Side-chain edits in a minibinder against a Pseudomonadota thioesterase

The site on this thioesterase from Pseudomonadota asks a binder to satisfy two kinds of chemistry at once. Its strands offer backbone groups that need hydrogen-bond partners, while the side chains around them mix nonpolar surface with acidic and basic groups. All structures and binding effects described here are computational predictions, with no experimental measurement behind them.

Target sequence: MARIKIALPEHLPFVTELMIYIEHINEGQHLDNARLLGLVAEARCRLLAELGFSQVDIGGAGIILADVAAQYRSEAFHGERLLCAMGIADLHRYGFDLVWQLTESSSGREVARGKHGVVTFDYAKREKAPVPDAFWQRWQTRFGMLSTS

Starting 70-residue binder: GRRDRRVEVFPVAEDIGLSFLLIHGNRRLEVNPLPDGRVEITAHDGPRVERQRVSPAEAERIVKRWLEES

Computed backbone of the complex, before any changes:
């Protein structure tokens, strides 16, 4: 099997708890991989709301997801609670990587990790836009400065 | 395409031979190890879908090529 590794930054400062309901379970009796990404999307919405933003407005631009990489480490089951830890990496003019890790809350078992390539986007003009300074400023106020280099 | 610095592909190794998913635009690559030691690769390119079962070494080459094309 080809080995793939998704690097996590030193800190994932935002953490939220997600519940696995029966609708998330596939025929194999475990969390469906597409449904898992839906749980991560909920965590992303909570992160943005924590900073006073939404997916359509992070201080003058919205966001879209340009790419996804996810690696599934272990299965999760109905009734489990997952902690989704999130952080950002590789900040550049028109976006950043939103990096995440899901762990089962009681055992610490890693369920999955991944990243979403985020592009900051002007929905009205339908084009890329620079990452708003307000987004970065609120991030630093709430979570501290990103690790450099 | 641009190389994704967050995602690295290594020679076949025991540590992270797990299922994974890559998406870029309308392209998607699903990689699932099988009980018999082969790897199932499902590649989406818009409406086109190609599924194949290959050796771990070939799966590595397919993933590397896919990442380079993204």
């Amino acid at each position: 099997m080809a080995r793939i590794k998704i690097a996590l930054p030193e800190h994932l400062p935002f953490v939220t708890e997600l519940m696995i309901y029966i609708e998330h379970i596939n025929e194999g009796q475990h969390l469906d991989n597409a449904r898992l990404l839906g749980l991560v999307a909920e965590a992303r919405c909570r992160l943005l709301a924590e900073l006073g933003f939404s997916q359509v407005d992070i201080g003058g631009a919205g966001i879209i997801l340009a790419d996804v990489a996810a690696q599934y480490r272990s299965e999760a089951f109905h009734g489990e609670r997952l902690l989704c830890a999130m952080g950002i990496a590789d900040l550049h003019r028109y976006g950043f990587d939103l990096v995440w890790q899901l762990t089962e809350s009681s055992s610490g078992r890693e369920v999955a990790r991944g990243k979403h390539g985020v592009v900051t986007f002007d929905y009205a003009k339908r084009e890329k836009a620079p990452v708003p300074d307000a987004f970065w400023q609120r991030w630093q106020t709430r979570f501290g400065m990103l690790s450099t280099s | 395409g641009r190389r994704d610095r967050r995602v690295e592909v290594f020679p076949v190794a025991e540590d992270i031979g797990l299922s994974f998913l890559l998406i870029h635009g309308n392209r998607r690559l699903e990689v699932n190890p099988l009980p018999d030691g082969r790897v199932e690769i499902t590649a989406h390119d818009g409406p086109r879908v190609e599924r194949q079962r290959v050796s771990p070494a070939e799966a590595e080459r397919i993933v590397k090529r896919w990442l380079e094309e993204s």

In the starting model, the binder's first strand pairs with the target backbone at Arg3 and Lys5, and its second with target Val68, Ala70 and Tyr72. A charged loop near the binder's N-terminus lies beside target Asp67, Asp90, Asp97 and Lys115. Each mutant is made from, and compared with, the parent sequence, meaning the best design so far.

L18D is predicted to make the binder bind the target better. In the loop before the second strand, Leu18 rests against target Arg73. Aspartate keeps that contact and also touches and hydrogen-bonds to target Gln71. A carboxylate plausibly suits these polar and basic neighbours better than a hydrocarbon does. The edit is carried forward.

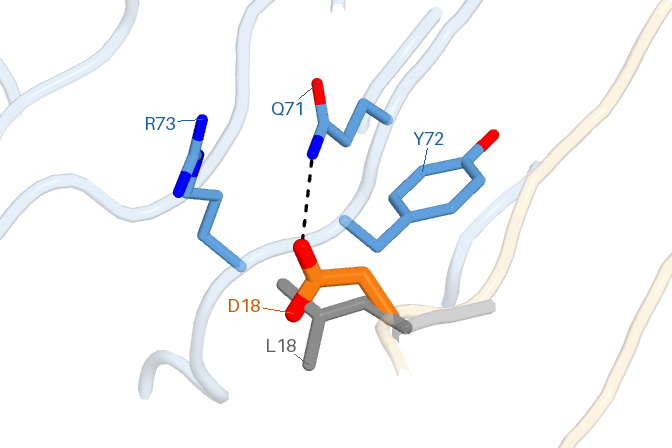
L18D is shown with the old side chain in gray, the new one in orange, and target Gln71, Tyr72 and Arg73 in blue. Dashes in these pictures mark polar contacts in a single prediction; the description keeps to bonds found in a majority of the models.

F20P is expected to weaken binding greatly. Binder Phe20 lies in the second strand against target Ile4 and Gln71, and with proline there the binder cannot be placed reliably on the target. Proline lacks an amide hydrogen and restricts the backbone, so it probably distorts the pairing strand. Phe20 stays.

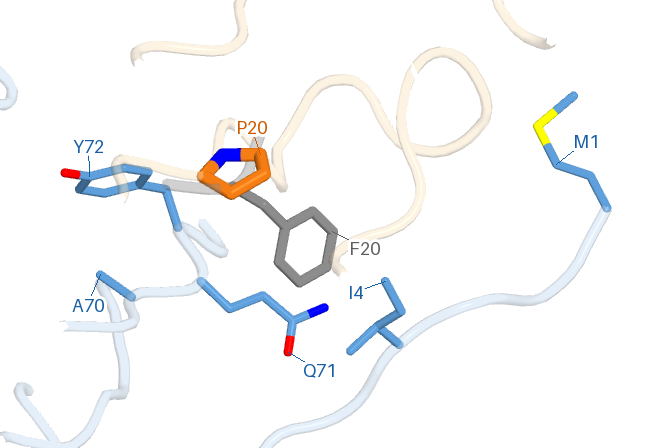
F20P is shown with target Met1, Ile4, Ala70, Gln71 and Tyr72.

If the binder acquires D4W, the complex is predicted to be far more stable. In the N-terminal loop, Asp4 forms a salt bridge with target Lys115 but sits near the like charge of target Asp67. Tryptophan lies across target Asp67, Val68, Ala69 and Lys115. Nearby, binder Arg3 gains a salt bridge with target Asp67, and binder Arg2 reaches target His92. Broader packing and relief of repulsion apparently outweigh the lost ion pair. Trp4 enters the parent sequence.

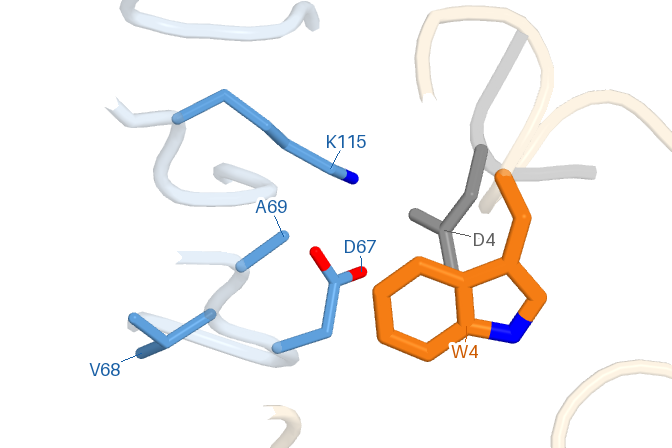
D4W is shown with target Asp67, Val68, Ala69 and Lys115.

With F20L, the binder is modelled to bind about as well as before. Leucine meets target Ile4 and Gln71 as phenylalanine does, although binder Pro33 loses touch with target Met1. This strand position therefore seems not to require an aromatic ring. The parent sequence keeps Phe20.

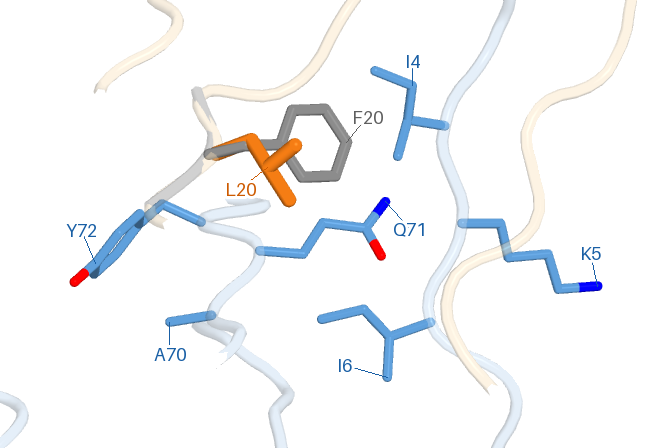
F20L is shown with target Ile4, Lys5, Ile6, Ala70, Gln71 and Tyr72.

E8D and E60D together are expected to weaken binding. Binder residue 8, in the first strand, keeps its backbone hydrogen bond to target Lys5, and residue 60, in the helix, still touches target Ala2. Binder Val7 even gains contact with target Ile4, so the contacts do not explain the loss. Aspartate generally favors strands and helices less than glutamate does, which may matter at either site. Neither edit is kept.

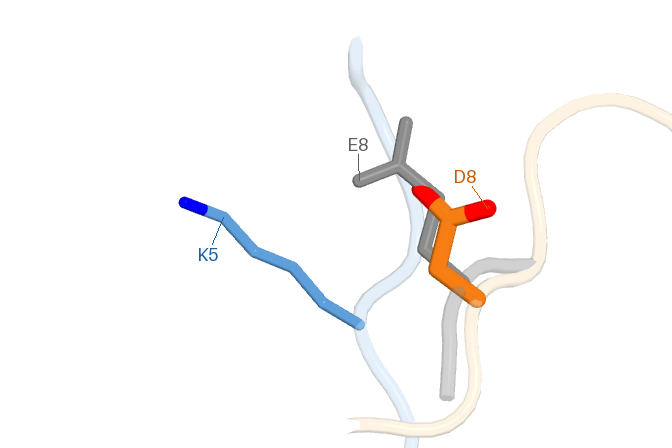
E8D is shown with target Lys5.

Assuming the binder acquires V12I, the computed complex is about as stable as before. Loop residue Val12 touches target Met1, whereas isoleucine makes a backbone hydrogen bond to Met1 and leans on target Arg3. The exchange appears roughly even, and the edit is not adopted.

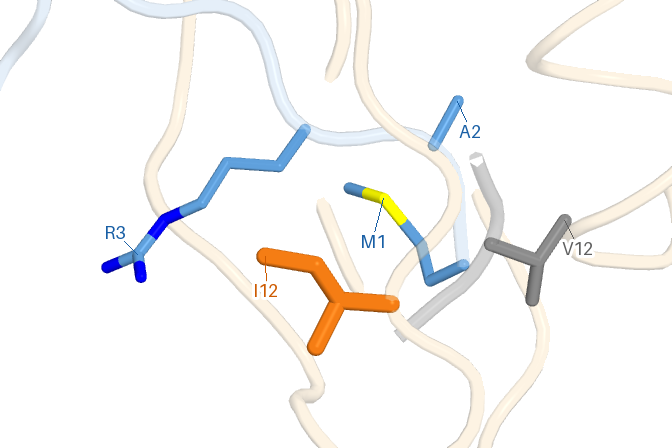
V12I is shown with target Met1, Ala2 and Arg3.

P56V makes little predicted difference to how the binder holds the target. Proline and valine at this helix position both contact target Met1, suggesting that either small nonpolar side chain serves. Pro56 remains.

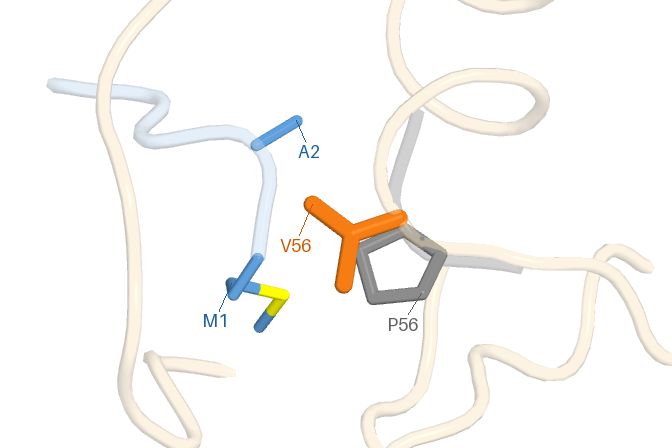
P56V is shown with target Met1 and Ala2.

R6E is expected to weaken binding. In the binder's N-terminal loop, Arg6 bonds to the backbone of target Ala7 through both its main chain and its side chain, and touches target Pro9 and Ala89. Glutamate keeps only the main-chain bond and settles against target Asp97, where repulsion is a likely cost. Binder His24 also leaves target Asp67. Gains elsewhere, including a salt bridge from binder Arg2 to target Asp90, do not appear to compensate, and Arg6 stays.

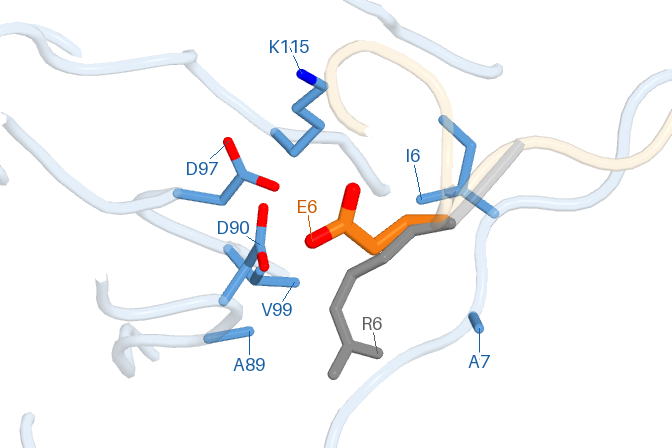
R6E is shown with target Ile6, Ala7, Ala89, Asp90, Asp97, Val99 and Lys115.

If the binder takes on both V12E and L22F, the complex is predicted to be more stable. Glu12 only grazes target Met1, against which valine rests, while Phe22 in the second strand covers target Ala69 as leucine does. Binder Ile16 gains contact with target Ile4, and binder Pro33 and Pro56 lose theirs with target Met1. The larger ring may fill the space above the small alanine better, and glutamate may suit an exposed loop, but their contributions cannot be separated. Both edits join the parent sequence.

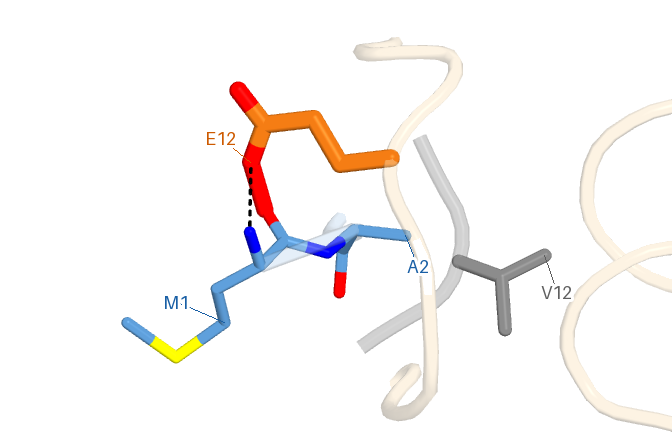
V12E is shown with target Met1 and Ala2.

With A13S, the binder is predicted to bind much as before. Loop residue Ala13 makes a backbone hydrogen bond with target Ala2. Serine instead bonds to the backbone of target Met1 and Arg3 and touches target Ala2 and Arg3, while binder Ile16 loses target Ile4. The new polar contacts bring no evident net benefit, so Ala13 is retained.

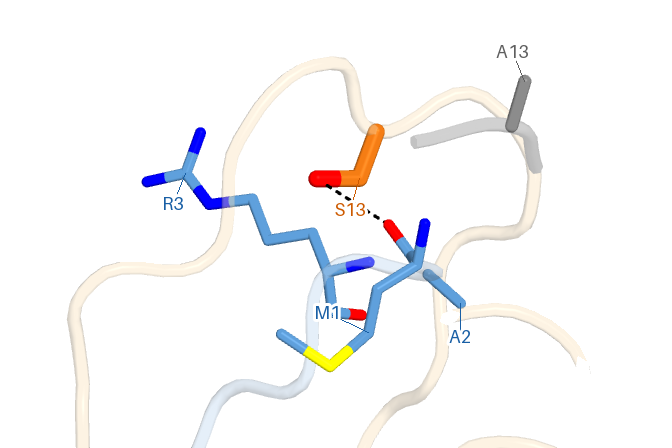
A13S is shown with target Met1, Ala2 and Arg3, with the old binder laid onto the new pose.

W4V combined with I16M is expected to weaken binding. Valine touches only target Asp67, giving up the tryptophan's contacts with Val68, Ala69 and Lys115. Binder Arg3 loses its hold on target Asp67 and Lys115, although binder Arg6 gains some packing. In the loop between the strands, Met16 merely brushes target Arg73, whereas isoleucine meets target Ile4. Lost packing at either position could be responsible, and both edits are dropped.

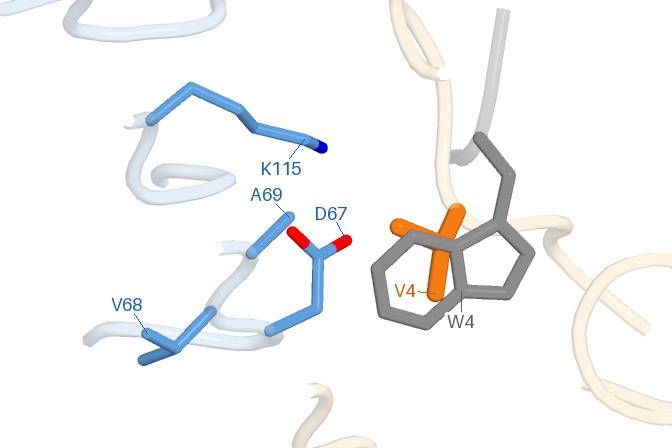
W4V is shown with target Asp67, Val68, Ala69 and Lys115.

Assuming the binder acquires W4Q and E12L, the modelled complex is less stable. Glutamine reaches target Asp67 and Lys115 but misses the nonpolar Val68 and Ala69, and binder Arg3 again loses its contacts. Binder residue 12 stays peripheral, skimming target Arg3 instead of Met1. Removal of the indole ring is the likelier cause, though this mutant does not isolate it. The parent sequence is unchanged.

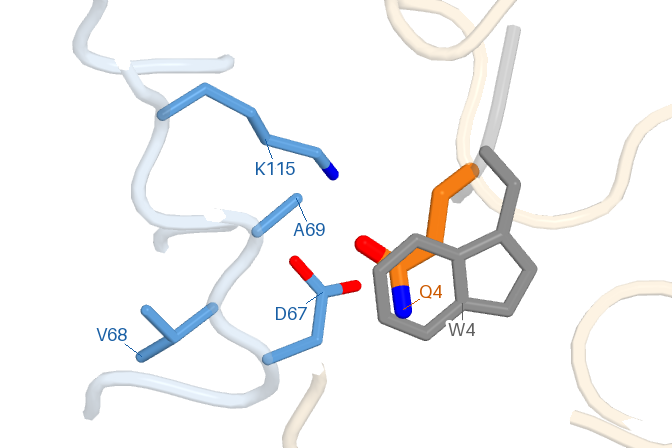
W4Q is shown with target Asp67, Val68, Ala69 and Lys115.

F10Y is predicted to leave the binder binding about equally well. Either ring in the first strand lies against target Arg3, with the backbone hydrogen bond to that residue intact. Tyrosine also touches target Lys5, but its hydroxyl seems merely tolerated. Phe10 stays.

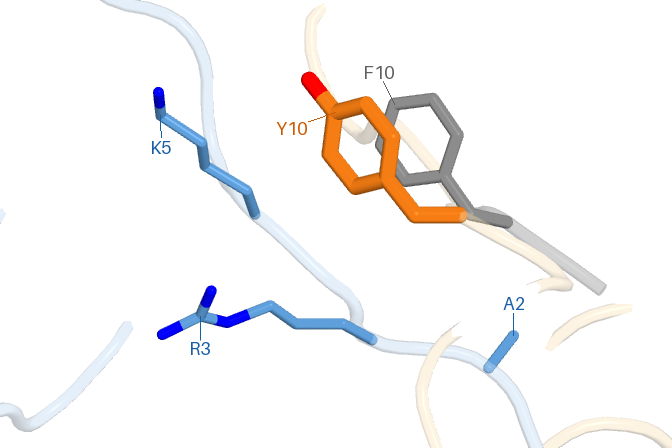
F10Y is shown with target Ala2, Arg3 and Lys5.

R3K is expected to leave binding essentially as it is. Like binder Arg3, lysine contacts target Asp67 and bonds through its backbone to target Lys115, but it lacks the salt bridge to Asp67. Binder Arg6 and Phe10 gain contacts with target Pro9 and Met1, respectively. The bridge may be dispensable or offset by these gains. The edit is not carried forward.

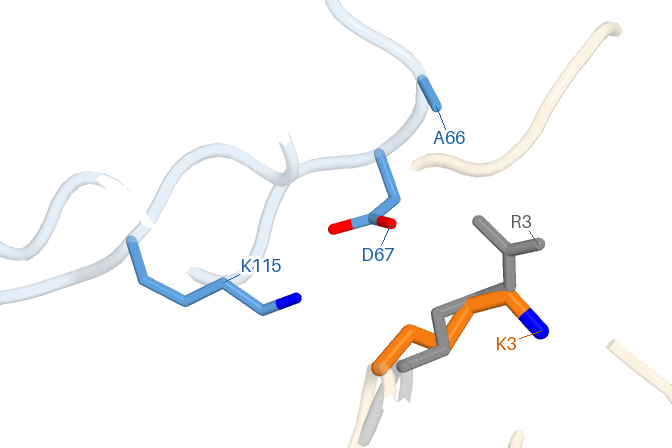
R3K is shown with target Ala66, Asp67 and Lys115.

If the binder acquires R6H, the computed stability of the complex hardly changes. Histidine preserves the main-chain bond to target Ala7. A hydrogen bond to target Asp97 replaces the arginine's side-chain bond to Ala7 and its salt bridge, in this parent sequence, with target Asp90. A hydrogen-bond donor thus appears able to serve near these acids without a full positive charge. Arg6 is retained.

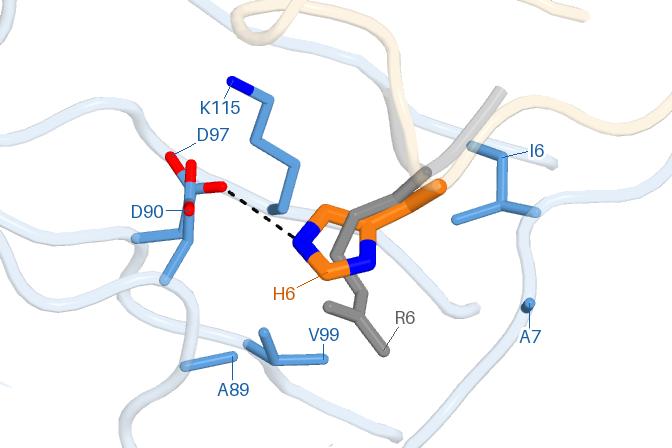
R6H is shown with target Ile6, Ala7, Ala89, Asp90, Asp97, Val99 and Lys115.

With E14R, the binder is modelled to bind no differently to any clear degree. Loop residue Glu14 scarcely reaches target Ala2, and arginine rests on target Met1. Tolerance of a charge reversal fits a position at the rim of the interface. Glu14 remains.

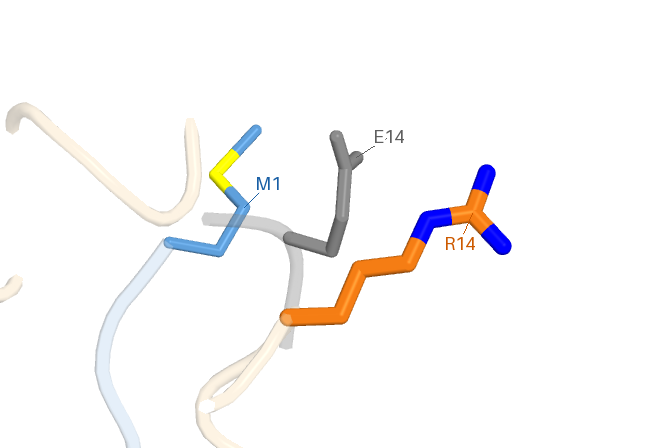
E14R is shown with target Met1.

R3E together with F20Y is expected to weaken binding. Binder Glu3 keeps the backbone bond to target Lys115 but puts a negative charge beside target Asp67, where arginine forms a salt bridge. Binder Tyr20 keeps the contacts with target Ile4 and Gln71 and adds a hydrogen bond to the Ile4 backbone. Binder Trp4 and Ile16 lose target Lys115 and Ile4, respectively. Repulsion is a plausible cause, but a cost from the tyrosine cannot be excluded. Neither edit is kept.

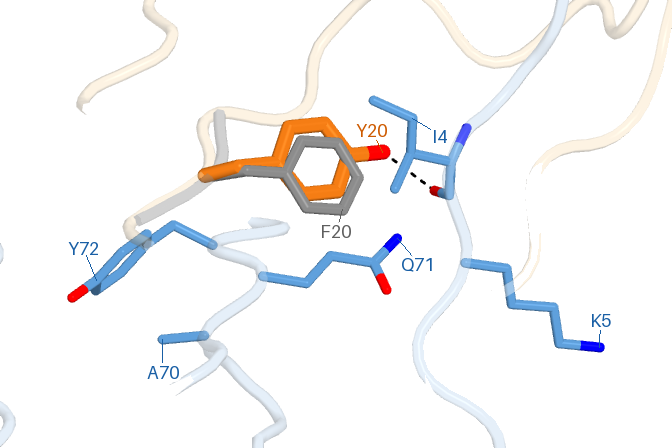
F20Y is shown with target Ile4, Lys5, Ala70, Gln71 and Tyr72.

Assuming the binder acquires R6S and F22Y, the complex is predicted to be far less stable. Ser6 makes no persistent contact, forfeiting the arginine's bonds to target Ala7 and Asp90. Binder residue 22 shifts from target Ala69 to Asp67, to which the tyrosine hydrogen-bonds, and binder Arg3 loses its packing on Asp67 and its bond to target Lys115. The loop may have loosened, the ring may have been drawn off its nonpolar seat, or both. The parent sequence stands.

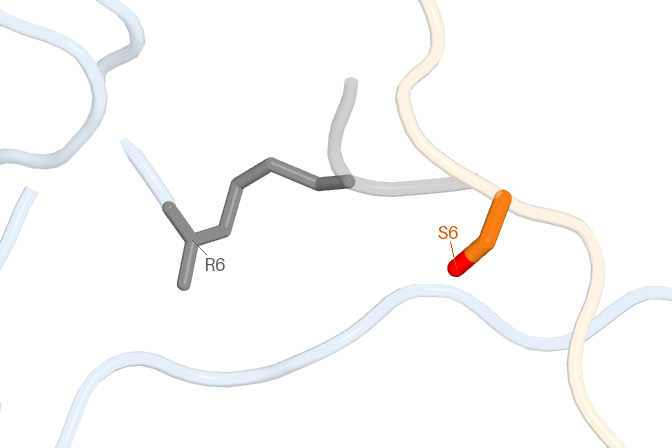
R6S is shown with the old binder laid onto the new pose and no target residue near enough to draw.

The best design overall carries D4W, V12E, L18D and L22F. It is predicted to bind far better than the starting binder, and its interface is modelled with confidence.

Final sequence: GRRWRRVEVFPEAEDIGDSFLFIHGNRRLEVNPLPDGRVEITAHDGPRVERQRVSPAEAERIVKRWLEES

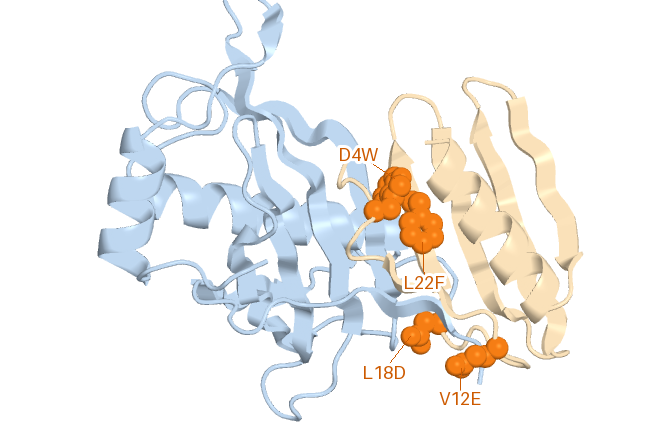
The whole final complex is shown with the target in pale blue, the binder in pale orange, and the side chains that differ from the start as orange spheres.

For this target, the predictions favor a binder that pairs with the target backbone through positions 8 and 10 in one strand and 19, 21 and 23 in the other. On that framework, the clearest side-chain preference is tryptophan at position 4, spanning target Asp67 to Ala69 and Lys115. Aspartate is favored at position 18, beside target Gln71 and Arg73, and forms a salt bridge with the latter in the final model. Position 20 accepts phenylalanine or leucine against target Ile4. Phenylalanine at 22, over target Ala69, is supported only jointly with glutamate at 12. Facing the target's aspartates, the models favor arginine or lysine at position 3 and arginine or histidine at 6, while the single edits at binder positions 10, 12, 13, 14 and 56 change little.

The predictions disfavor proline at binder position 20 and acidic residues at 4 and 6. With less certainty, because the edits come in pairs, they also argue against glutamate at 3, smaller replacements for Trp4, shortening both Glu8 and Glu60, and serine at 6 combined with tyrosine at 22.